Mutational analysis of an antibody Fv modeled against a HicA family toxin

The target was a type II toxin-antitoxin system HicA family toxin from the Patescibacteria group, possibly a single domain of it.

Target sequence (residues unprefixed): MGTHCSERELIKKLKRLGFDGPESGGNHKLMNRDGKKVSLPHANGHHDIAVKLLFKILKEGGVTKEEWRGT

Starting Fv (heavy chain H:, light chain L:, each numbered sequentially): VH: QVQLQQSGAEVKKPGESLKISCKGSGYTSTNVWIGWVRQMPGKGLEWMGIIFLDDSDTRYSPSFQGQVTISADKSISTAYMQWSSLKASDTAMYYCARLRRVPPTGPGSPLALAMDIWGQGTMVTVSS VL: DIQMTQSPSTLSASVGDRVTITCRASQSIYNNLAWYQQKPGKAPKLLIYQASTLQSGVPSRFSGSESGTEFTLTISSLQPDDFATYYCQQYYIEPYTFGQGTKLEIK

Predicted starting complex, target first:
């Protein structure tokens, strides 16, 4: 059992946390905060992001669990 | 250069409605938090709440929840504060401010926003 | 809610003095504290954030420090332009409460 998040919801919450973007990065959309870049999952068909992938993305972007819960 | 321009002073009677505005210029995007602060005559600053312009995510101080409505129109970079029925005790200066994210320290600090650019204030006077 | 208690409420000082203003949080806020200056009839102005980082354009005579839940704003040599009311604000947990203010007056 896991909690998941849509790409649209992820983008909204990352913007609230100060990320810029999304912008094109070849096969992926990119978002950037404090010099850390996050590649969003495949643009061509993924609507929901599984919990495990979500926390990998958040860690890559330097987003703590505490920050994420506040969105 | 980011600037916030607030609507002009208001003189109202108890029971009247009011909507005041805070228009931003120089924004590079709508990814901006705008906050509202009340200052009653001769008193200190009170944090009322904040709104994210891009998606209208709105958060209130418990002291002001249900007392006012904070809203936004991102197409014109404007935040609003609205009263449905003013009271004499609503007489105060109202400031808006842009909040800048400050990297958080410690658990449970998700946004960590300091108010770095302020509007000039809107004086609201409510009297019979 | 986190309470922010400033002291003193009023401080009288002369040009050239070193002054300190303190602000105490009712619980840990780590370094999530800002200081603001407000002159009569004007909007507040951000001076310091993260307890000790000067905002761009603020004179270096202003400094901030922290010890536990106590925070201090220091003006090393008071200038005429510094007579104003000073507020601290915590931005750790909503609502982002202000201290009640310290009025700095000419002696």
């Amino acid at each position: 059992m896991g909690t998941h998040c849509s790409e649209r919801e992820l983008i909204k919450k990352l913007k609230r946390l100060g990320f810029d973007g999304p912008e094109s990065g070849g096969n992926h959309k990119l978002m950037n905060r404090d010099g850390k870049k996050v590649s969003l999952p495949h643009a061509n068909g993924h609507h929901d992001i599984a919990v495990k992938l979500l926390f990998k993305i958040l860690k890559e972007g330097g987003v703590t669990k505490e920050e994420w819960r506040g969105t | 250069q980011v600037q916030l321009q607030q609507s002009g002073a208001e003189v109202k009677k108890p029971g009247e409605s009011l909507k005041i505005s805070c228009k931003g210029s120089g924004y590079t995007s709508t990814n901006v938090w705008i906050g509202w602060v009340r200052q009653m005559p001769g008193k200190g600053l009170e944090w009322m709440g904040i709104i994210f312009l891009d998606d209208s995510d709105t958060r209130y101080s418990p002291s002001f929840q249900g007392q006012v409505t904070i809203s936004a129109d991102k197409s014109i970079s404007t935040a609003y504060m609205q009263w449905s029925s003013l009271k004499a005790s609503d007489t105060a200066m109202y400031y808006c401010a842009r909040l800048r994210r400050v990297p958080p320290t410690g658990p449970g600090s998700p946004l960590a926003l300091a108010m770095d650019i302020w509007g000039q204030g809107t004086m609201v006077t409510v009297s019979s | 809610d986190i309470q922010m208690t400033q002291s003193p409420s009023t401080l009288s000082a002369s040009v050239g003095d070193r002054v300190t203003i303190t602000c105490r949080a009712s619980q840990s806020i780590y370094n999530n504290l800002a200081w603001y200056q407000q002159k009569p009839g004007k909007a507040p102005k951000l001076l310091i954030y993260q307890a000790s980082t000067l905002q761009s354009g603020v004179p270096s005579r202003f400094s901030g420090s922290e010890s536990g839940t106590e925070f201090t704003l220091t003006i090393s040599s008071l200038q005429p332009d510094d007579f104003a009311t000073y507020y601290c604000q915590q931005y750790y947990i909503e609502p982002y409460t202000f201290g009640q203010g310290t009025k700095l007056e000419i002696k």

All structures were modeled, so every effect on binding is a prediction rather than a measurement.

Mutant 1. H:R101->N replaced a CDR-H3 arginine that formed salt bridges with target D34 and E67, hydrogen-bonded to the L17 backbone and lay against R33 despite their like charges. Computed binding went down sharply from that of the starting Fv, the initial incumbent. No reliable complex was obtained, probably because the short, neutral asparagine could neither reach nor pair with the acidic residues.

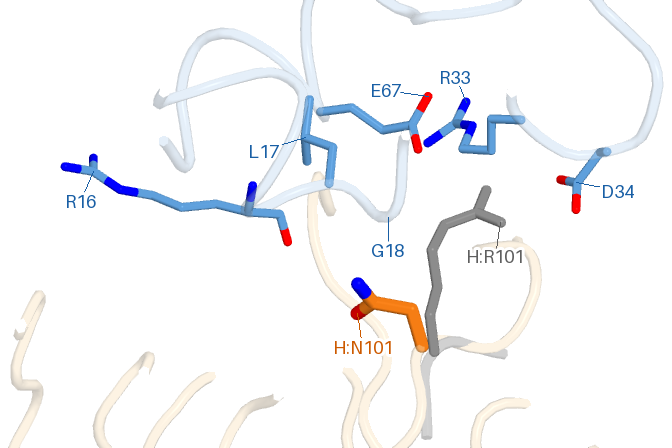
H:R101->N laid onto the earlier pose near target L17, R33, D34 and E67, with the old side chain gray, the new one orange and target residues blue. These views use one predicted model apiece and draw its polar contacts as dashes; the description keeps to bonds found in a majority of the models.

Mutant 2. H:P103->L + H:P107->F + H:G108->R altered CDR-H3, where H:P103 had no stable target contact and the other two only grazed E66. The combination was predicted to be severely damaging, and the binding mode was unresolved. Replacing prolines and a glycine may have reshaped the loop carrying H:R101, but no single mutation could be blamed.

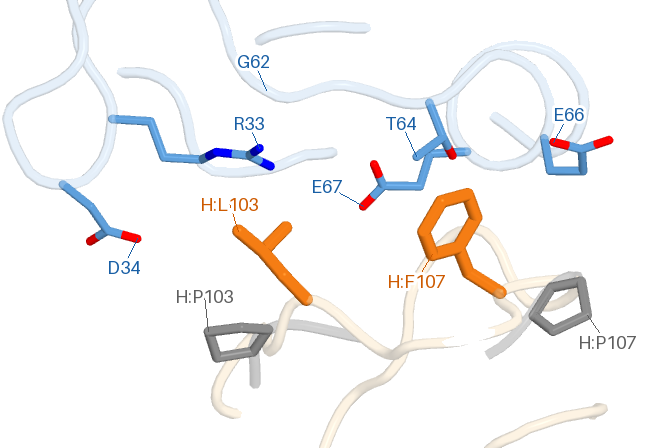
H:P107->F + H:P103->L with target R33, D34, E66 and E67.

Mutant 3. H:F52->Y added a hydroxyl to a CDR-H2 ring that rested on K15 and R16 of a target helix. Computed binding fell steeply, and the Fv could not be placed with confidence. The ring probably occupied a snug site along the nonpolar stems of these side chains, with little room for an added polar group.

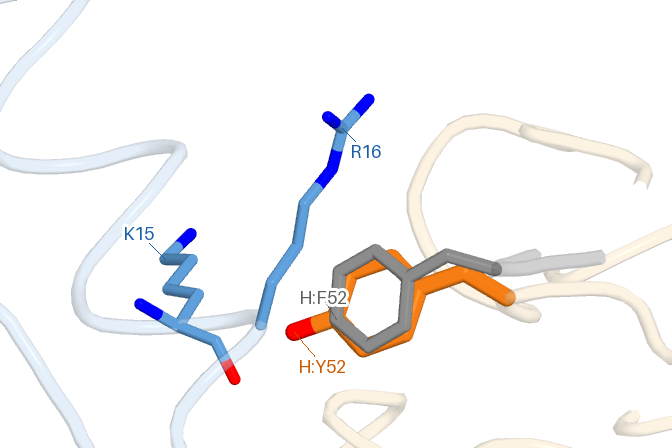
H:F52->Y with target K15 and R16.

Mutant 4. H:R101->D reversed the charge of the residue that paired with target D34 and E67. The prediction was of heavy damage, with no dependable pose. A carboxylate might have suited nearby R33, but repulsion from the acidic pair and the shorter reach probably mattered more.

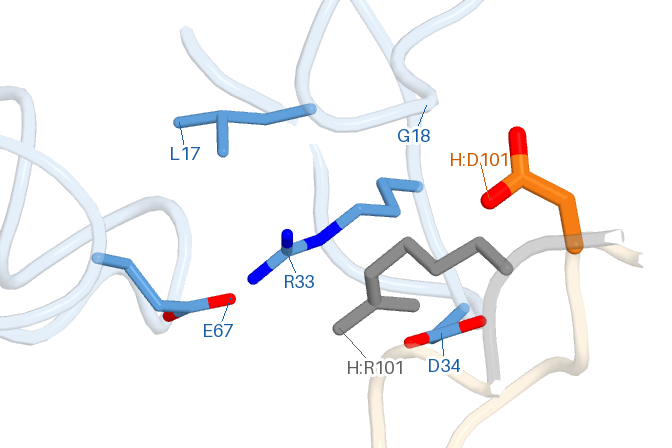
H:R101->D laid onto the earlier pose near target R33, D34 and E67.

Mutant 5. H:F52->I + H:R101->S + H:P104->F changed the ring on K15 and R16, the arginine bridging D34 and E67, and a CDR-H3 proline resting on E67. Computed binding went far down, and no credible complex emerged. Losing the arginine may have sufficed, as in mutants 1 and 4, although the contributions were not separable.

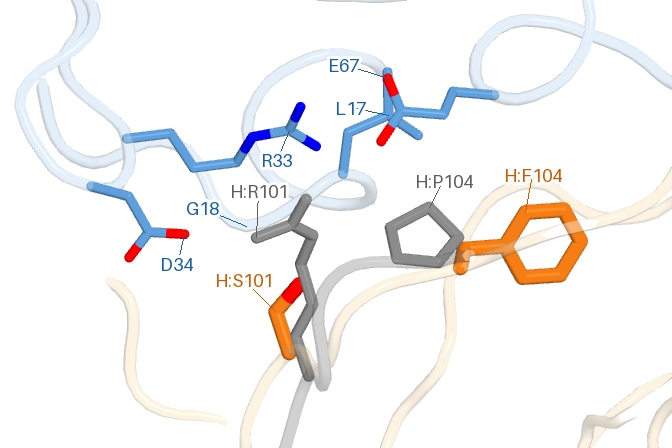
H:R101->S + H:P104->F with target L17, R33, D34 and E67.

Mutant 6. H:D54->A + H:R101->Y + H:P110->G replaced the CDR-H2 salt-bridge partner of K15, the same arginine, and a CDR-H3 proline lying against E67 and G70. This set was predicted to be highly damaging and left the pose uncertain. The loss of charge pairing in both loops was a plausible cause, since tyrosine offered bulk but no positive charge.

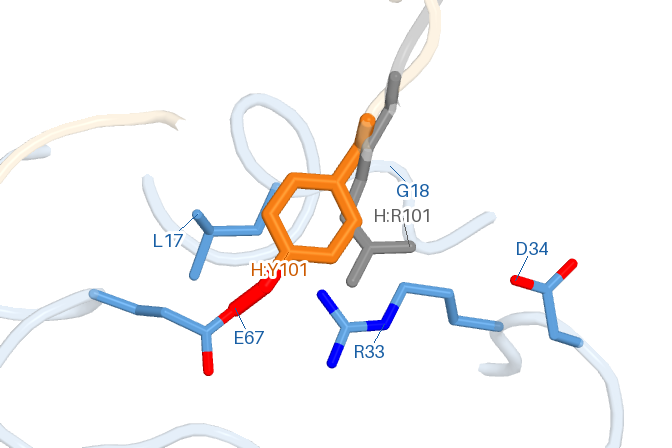
H:R101->Y with target L17, R33, D34 and E67.

Mutant 7. H:F52->L + H:R101->K + H:P104->K revisited the residues contacting K15 and R16, the acidic pair, and E67, respectively. A large drop in computed binding followed, again without a trustworthy complex. Lysine kept the charge at H:101 but lacked arginine's broad hydrogen-bonding group. That difference may have mattered, though the accompanying mutations prevented a firm conclusion.

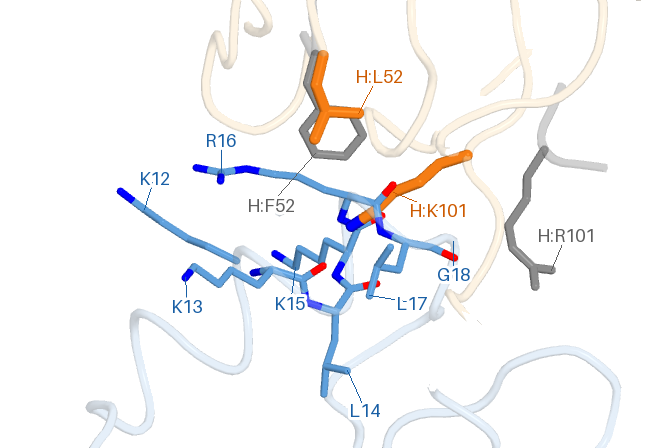
H:R101->K + H:F52->L laid onto the earlier pose near target K15, R16 and L17.

Mutant 8. H:S109->R enlarged a CDR-H3 serine that only brushed target E67. Computed binding went down. The new arginine merely skimmed E66, while H:R101 lost its salt bridge to E67. The added charge thus found no firm partner and may have disturbed an existing pairing.

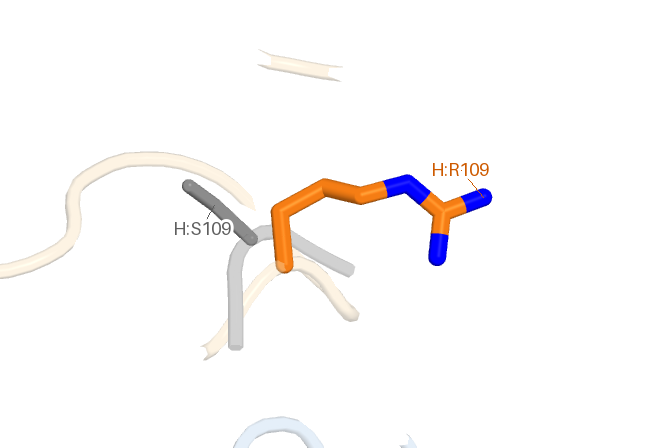
H:S109->R, with no target residue close enough to draw.

Mutant 9. H:D57->F exchanged a CDR-H2 aspartate, which lay against target R16 and formed a salt bridge with it, for an aromatic ring. The mutation was predicted to be advantageous, and this mutant became the incumbent. The ring packed against both R16 and T71, H:D55 gained contact with K12, and H:R59 no longer sat near the like charge of R16. The H:R59 hydrogen bond to the G70 backbone and the H:P104 contact with E67 were lost. With H:D55 still pairing with R16, broader packing was probably worth more than a second acid.

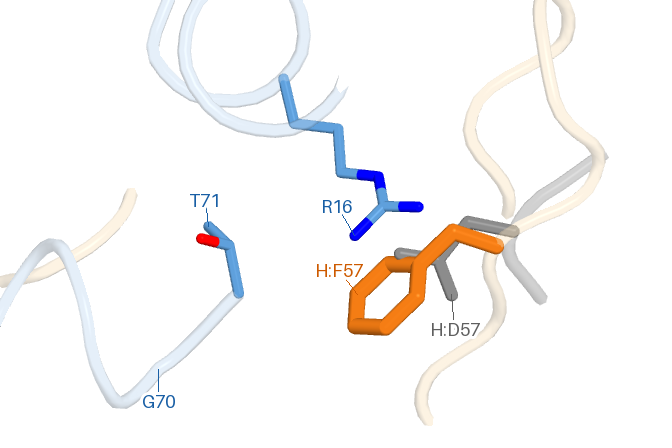
H:D57->F with target R16, G70 and T71.

Mutant 10. H:F52->L substituted an aliphatic side chain for the ring on K15 and R16. Relative to the new incumbent, it was predicted to be damaging. Leucine touched the same residues, but the pose shifted. H:W33 in CDR-H1 lost its hydrogen bond to the R16 backbone, and H:F57 left T71. New contacts from H:N31 to the F19 backbone, H:D54 to K15 and H:R101 to G18 did not compensate. Together with mutant 3, this suggested that phenylalanine's particular shape held the interface in register.

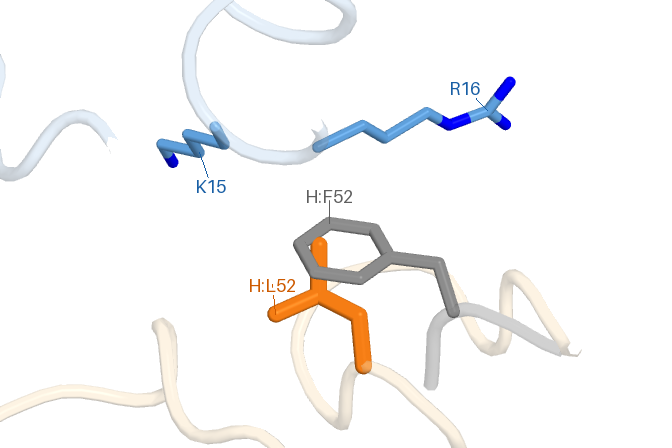
H:F52->L with target K15 and R16.

Mutant 11. H:T30->N + H:S109->A + L:Y96->L combined mutations at CDR-H1 and CDR-L3 positions lacking stable target contacts with one at the serine brushing E67. The set was predicted to be tolerated, with no clear gain, and was not retained. Alanine still brushed E67, and the other two stayed off the target. H:R59 regained its hydrogen bond to G70, while the H:D54 salt bridge to K15 and the H:D55 contact with K12 disappeared, possibly offsetting it.

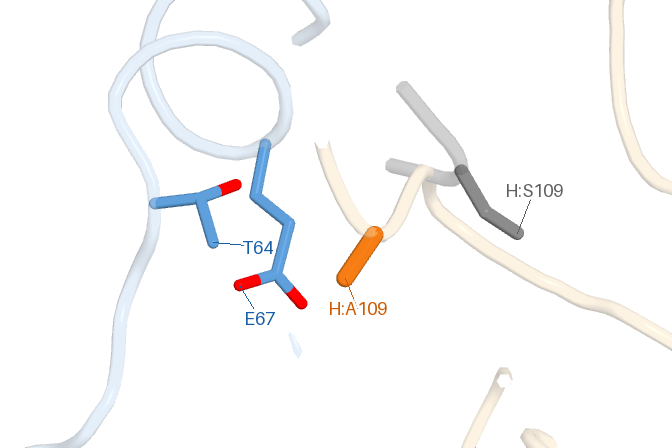
H:S109->A with target T64 and E67.

Mutant 12. H:F52->Y + H:F57->R + H:P103->E altered the ring on K15 and R16, the ring on R16 and T71, and a proline now grazing D34. Computed binding dropped far below the incumbent's, and no convincing pose was found. The tyrosine had been predicted to be damaging alone. Placing arginine beside R16 and glutamate near D34 may have added repulsion.

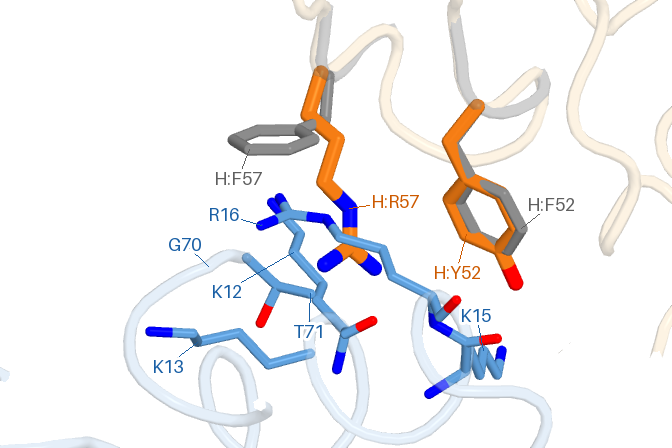
H:F57->R + H:F52->Y laid onto the earlier pose near target K15, R16 and T71.

Mutant 13. L:Y96->L was tested alone, at a position with no persistent target contact. Computed binding was essentially unchanged, and the incumbent stood. Leucine also stayed off the target, yet the heavy-chain contact changes of mutant 11 recurred. They therefore did not require the other two mutations and may have reflected an indirect effect of the light chain.

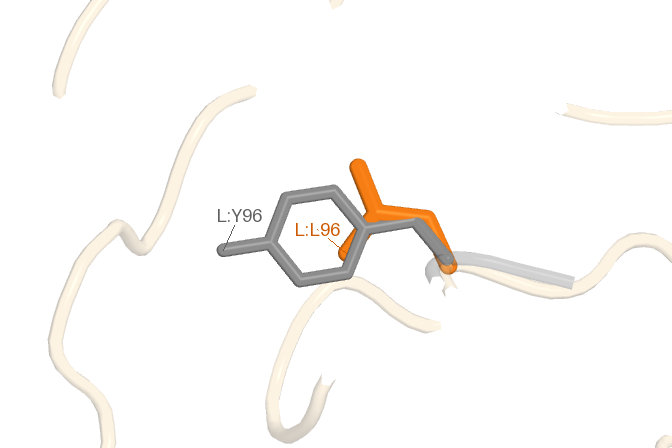
L:Y96->L, with no target residue near enough to show.

Mutant 14. H:S29->N + H:P110->G + L:Y92->D changed the proline resting on E67 and two residues, in CDR-H1 and CDR-L3, without stable target contacts. Computed binding went up, and all three mutations passed into the incumbent. Glycine only grazed E66 and E67, and the other two remained off the target, but H:L111 now packed against L17. A more flexible loop may have allowed this hydrophobic contact, although no mutant isolated the cause. Glycine's presence here also suggested that it was not the main problem in mutant 6.

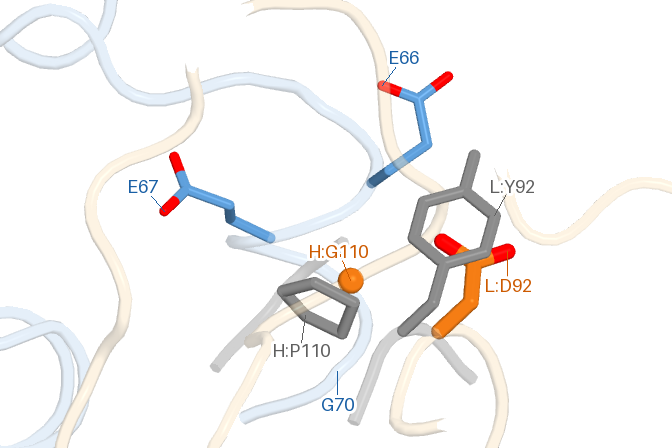
H:P110->G + L:Y92->D with target E66, E67 and G70.

Mutant 15. H:G110->K put a long, basic side chain where glycine had skimmed E66 and E67. The model predicted it to be damaging. Lysine made no lasting target contact despite the nearby glutamates. It presumably cost the loop some backbone freedom without supplying a salt bridge.

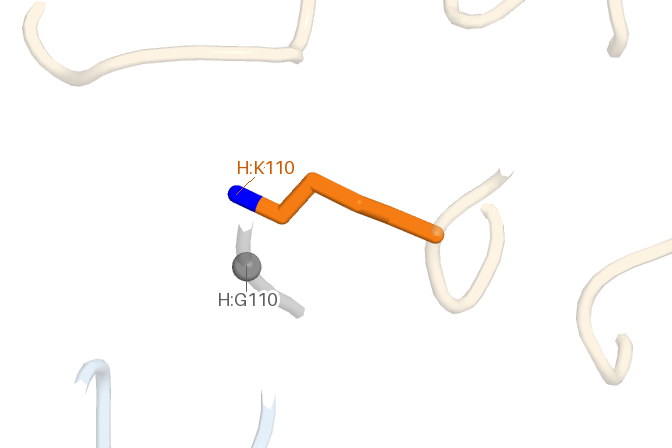
H:G110->K, with the old binder laid onto the new pose and no target residue close enough to draw.

Mutant 16. H:G108->S added a small polar side chain at a CDR-H3 position that by then had no stable target contact. It was predicted to be tolerated, roughly matching the incumbent, and was not adopted. Serine brushed E66, and H:D54 lost its salt bridge to K15. The contacts did not explain why that loss had so little effect.

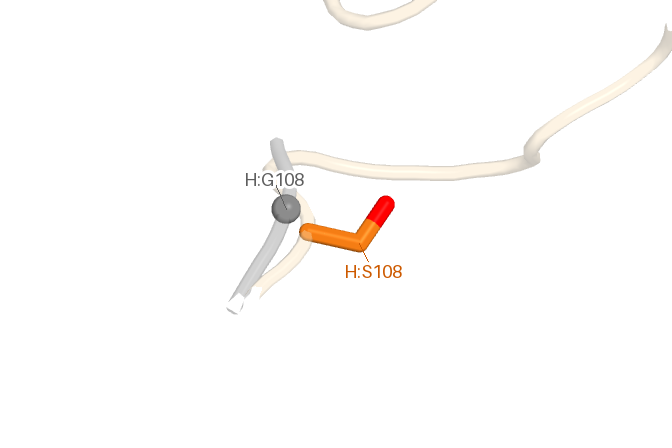
H:G108->S, with no target residue within drawing range.

The best design was mutant 14, which carried H:S29->N + H:D57->F + H:P110->G + L:Y92->D. Its computed binding was far above that of the starting Fv, and its interface was modeled with confidence.

Final sequence: VH: QVQLQQSGAEVKKPGESLKISCKGSGYTNTNVWIGWVRQMPGKGLEWMGIIFLDDSFTRYSPSFQGQVTISADKSISTAYMQWSSLKASDTAMYYCARLRRVPPTGPGSGLALAMDIWGQGTMVTVSS VL: DIQMTQSPSTLSASVGDRVTITCRASQSIYNNLAWYQQKPGKAPKLLIYQASTLQSGVPSRFSGSESGTEFTLTISSLQPDDFATYYCQQYDIEPYTFGQGTKLEIK

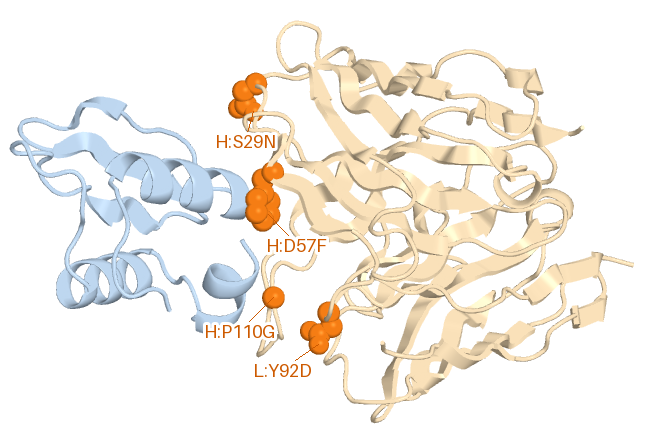
The final complex, with the target pale blue, the binder pale orange and side chains differing from the start as orange spheres.

Overall, the predictions favored a heavy-chain interface centered on target K15, R16 and L17. This helical stretch was best served by aromatic packing: phenylalanine at H:52, phenylalanine rather than aspartate at H:57 to reach T71 as well, and H:W33 on R16 and its backbone. H:D55 paired with R16 and H:D54 with K15, although the latter bridge appeared dispensable. H:N31 on K15, H:L111 on L17 and the H:R59 hydrogen bond to G70 gave further support. In CDR-H3, the models favored arginine at H:101, lying along R33 and pairing with D34, and glycine over lysine at H:110. They disfavored every tested mutant lacking H:R101, tyrosine or leucine at H:52, and basic residues added at H:109 or H:110, which did not pair with the target's glutamates.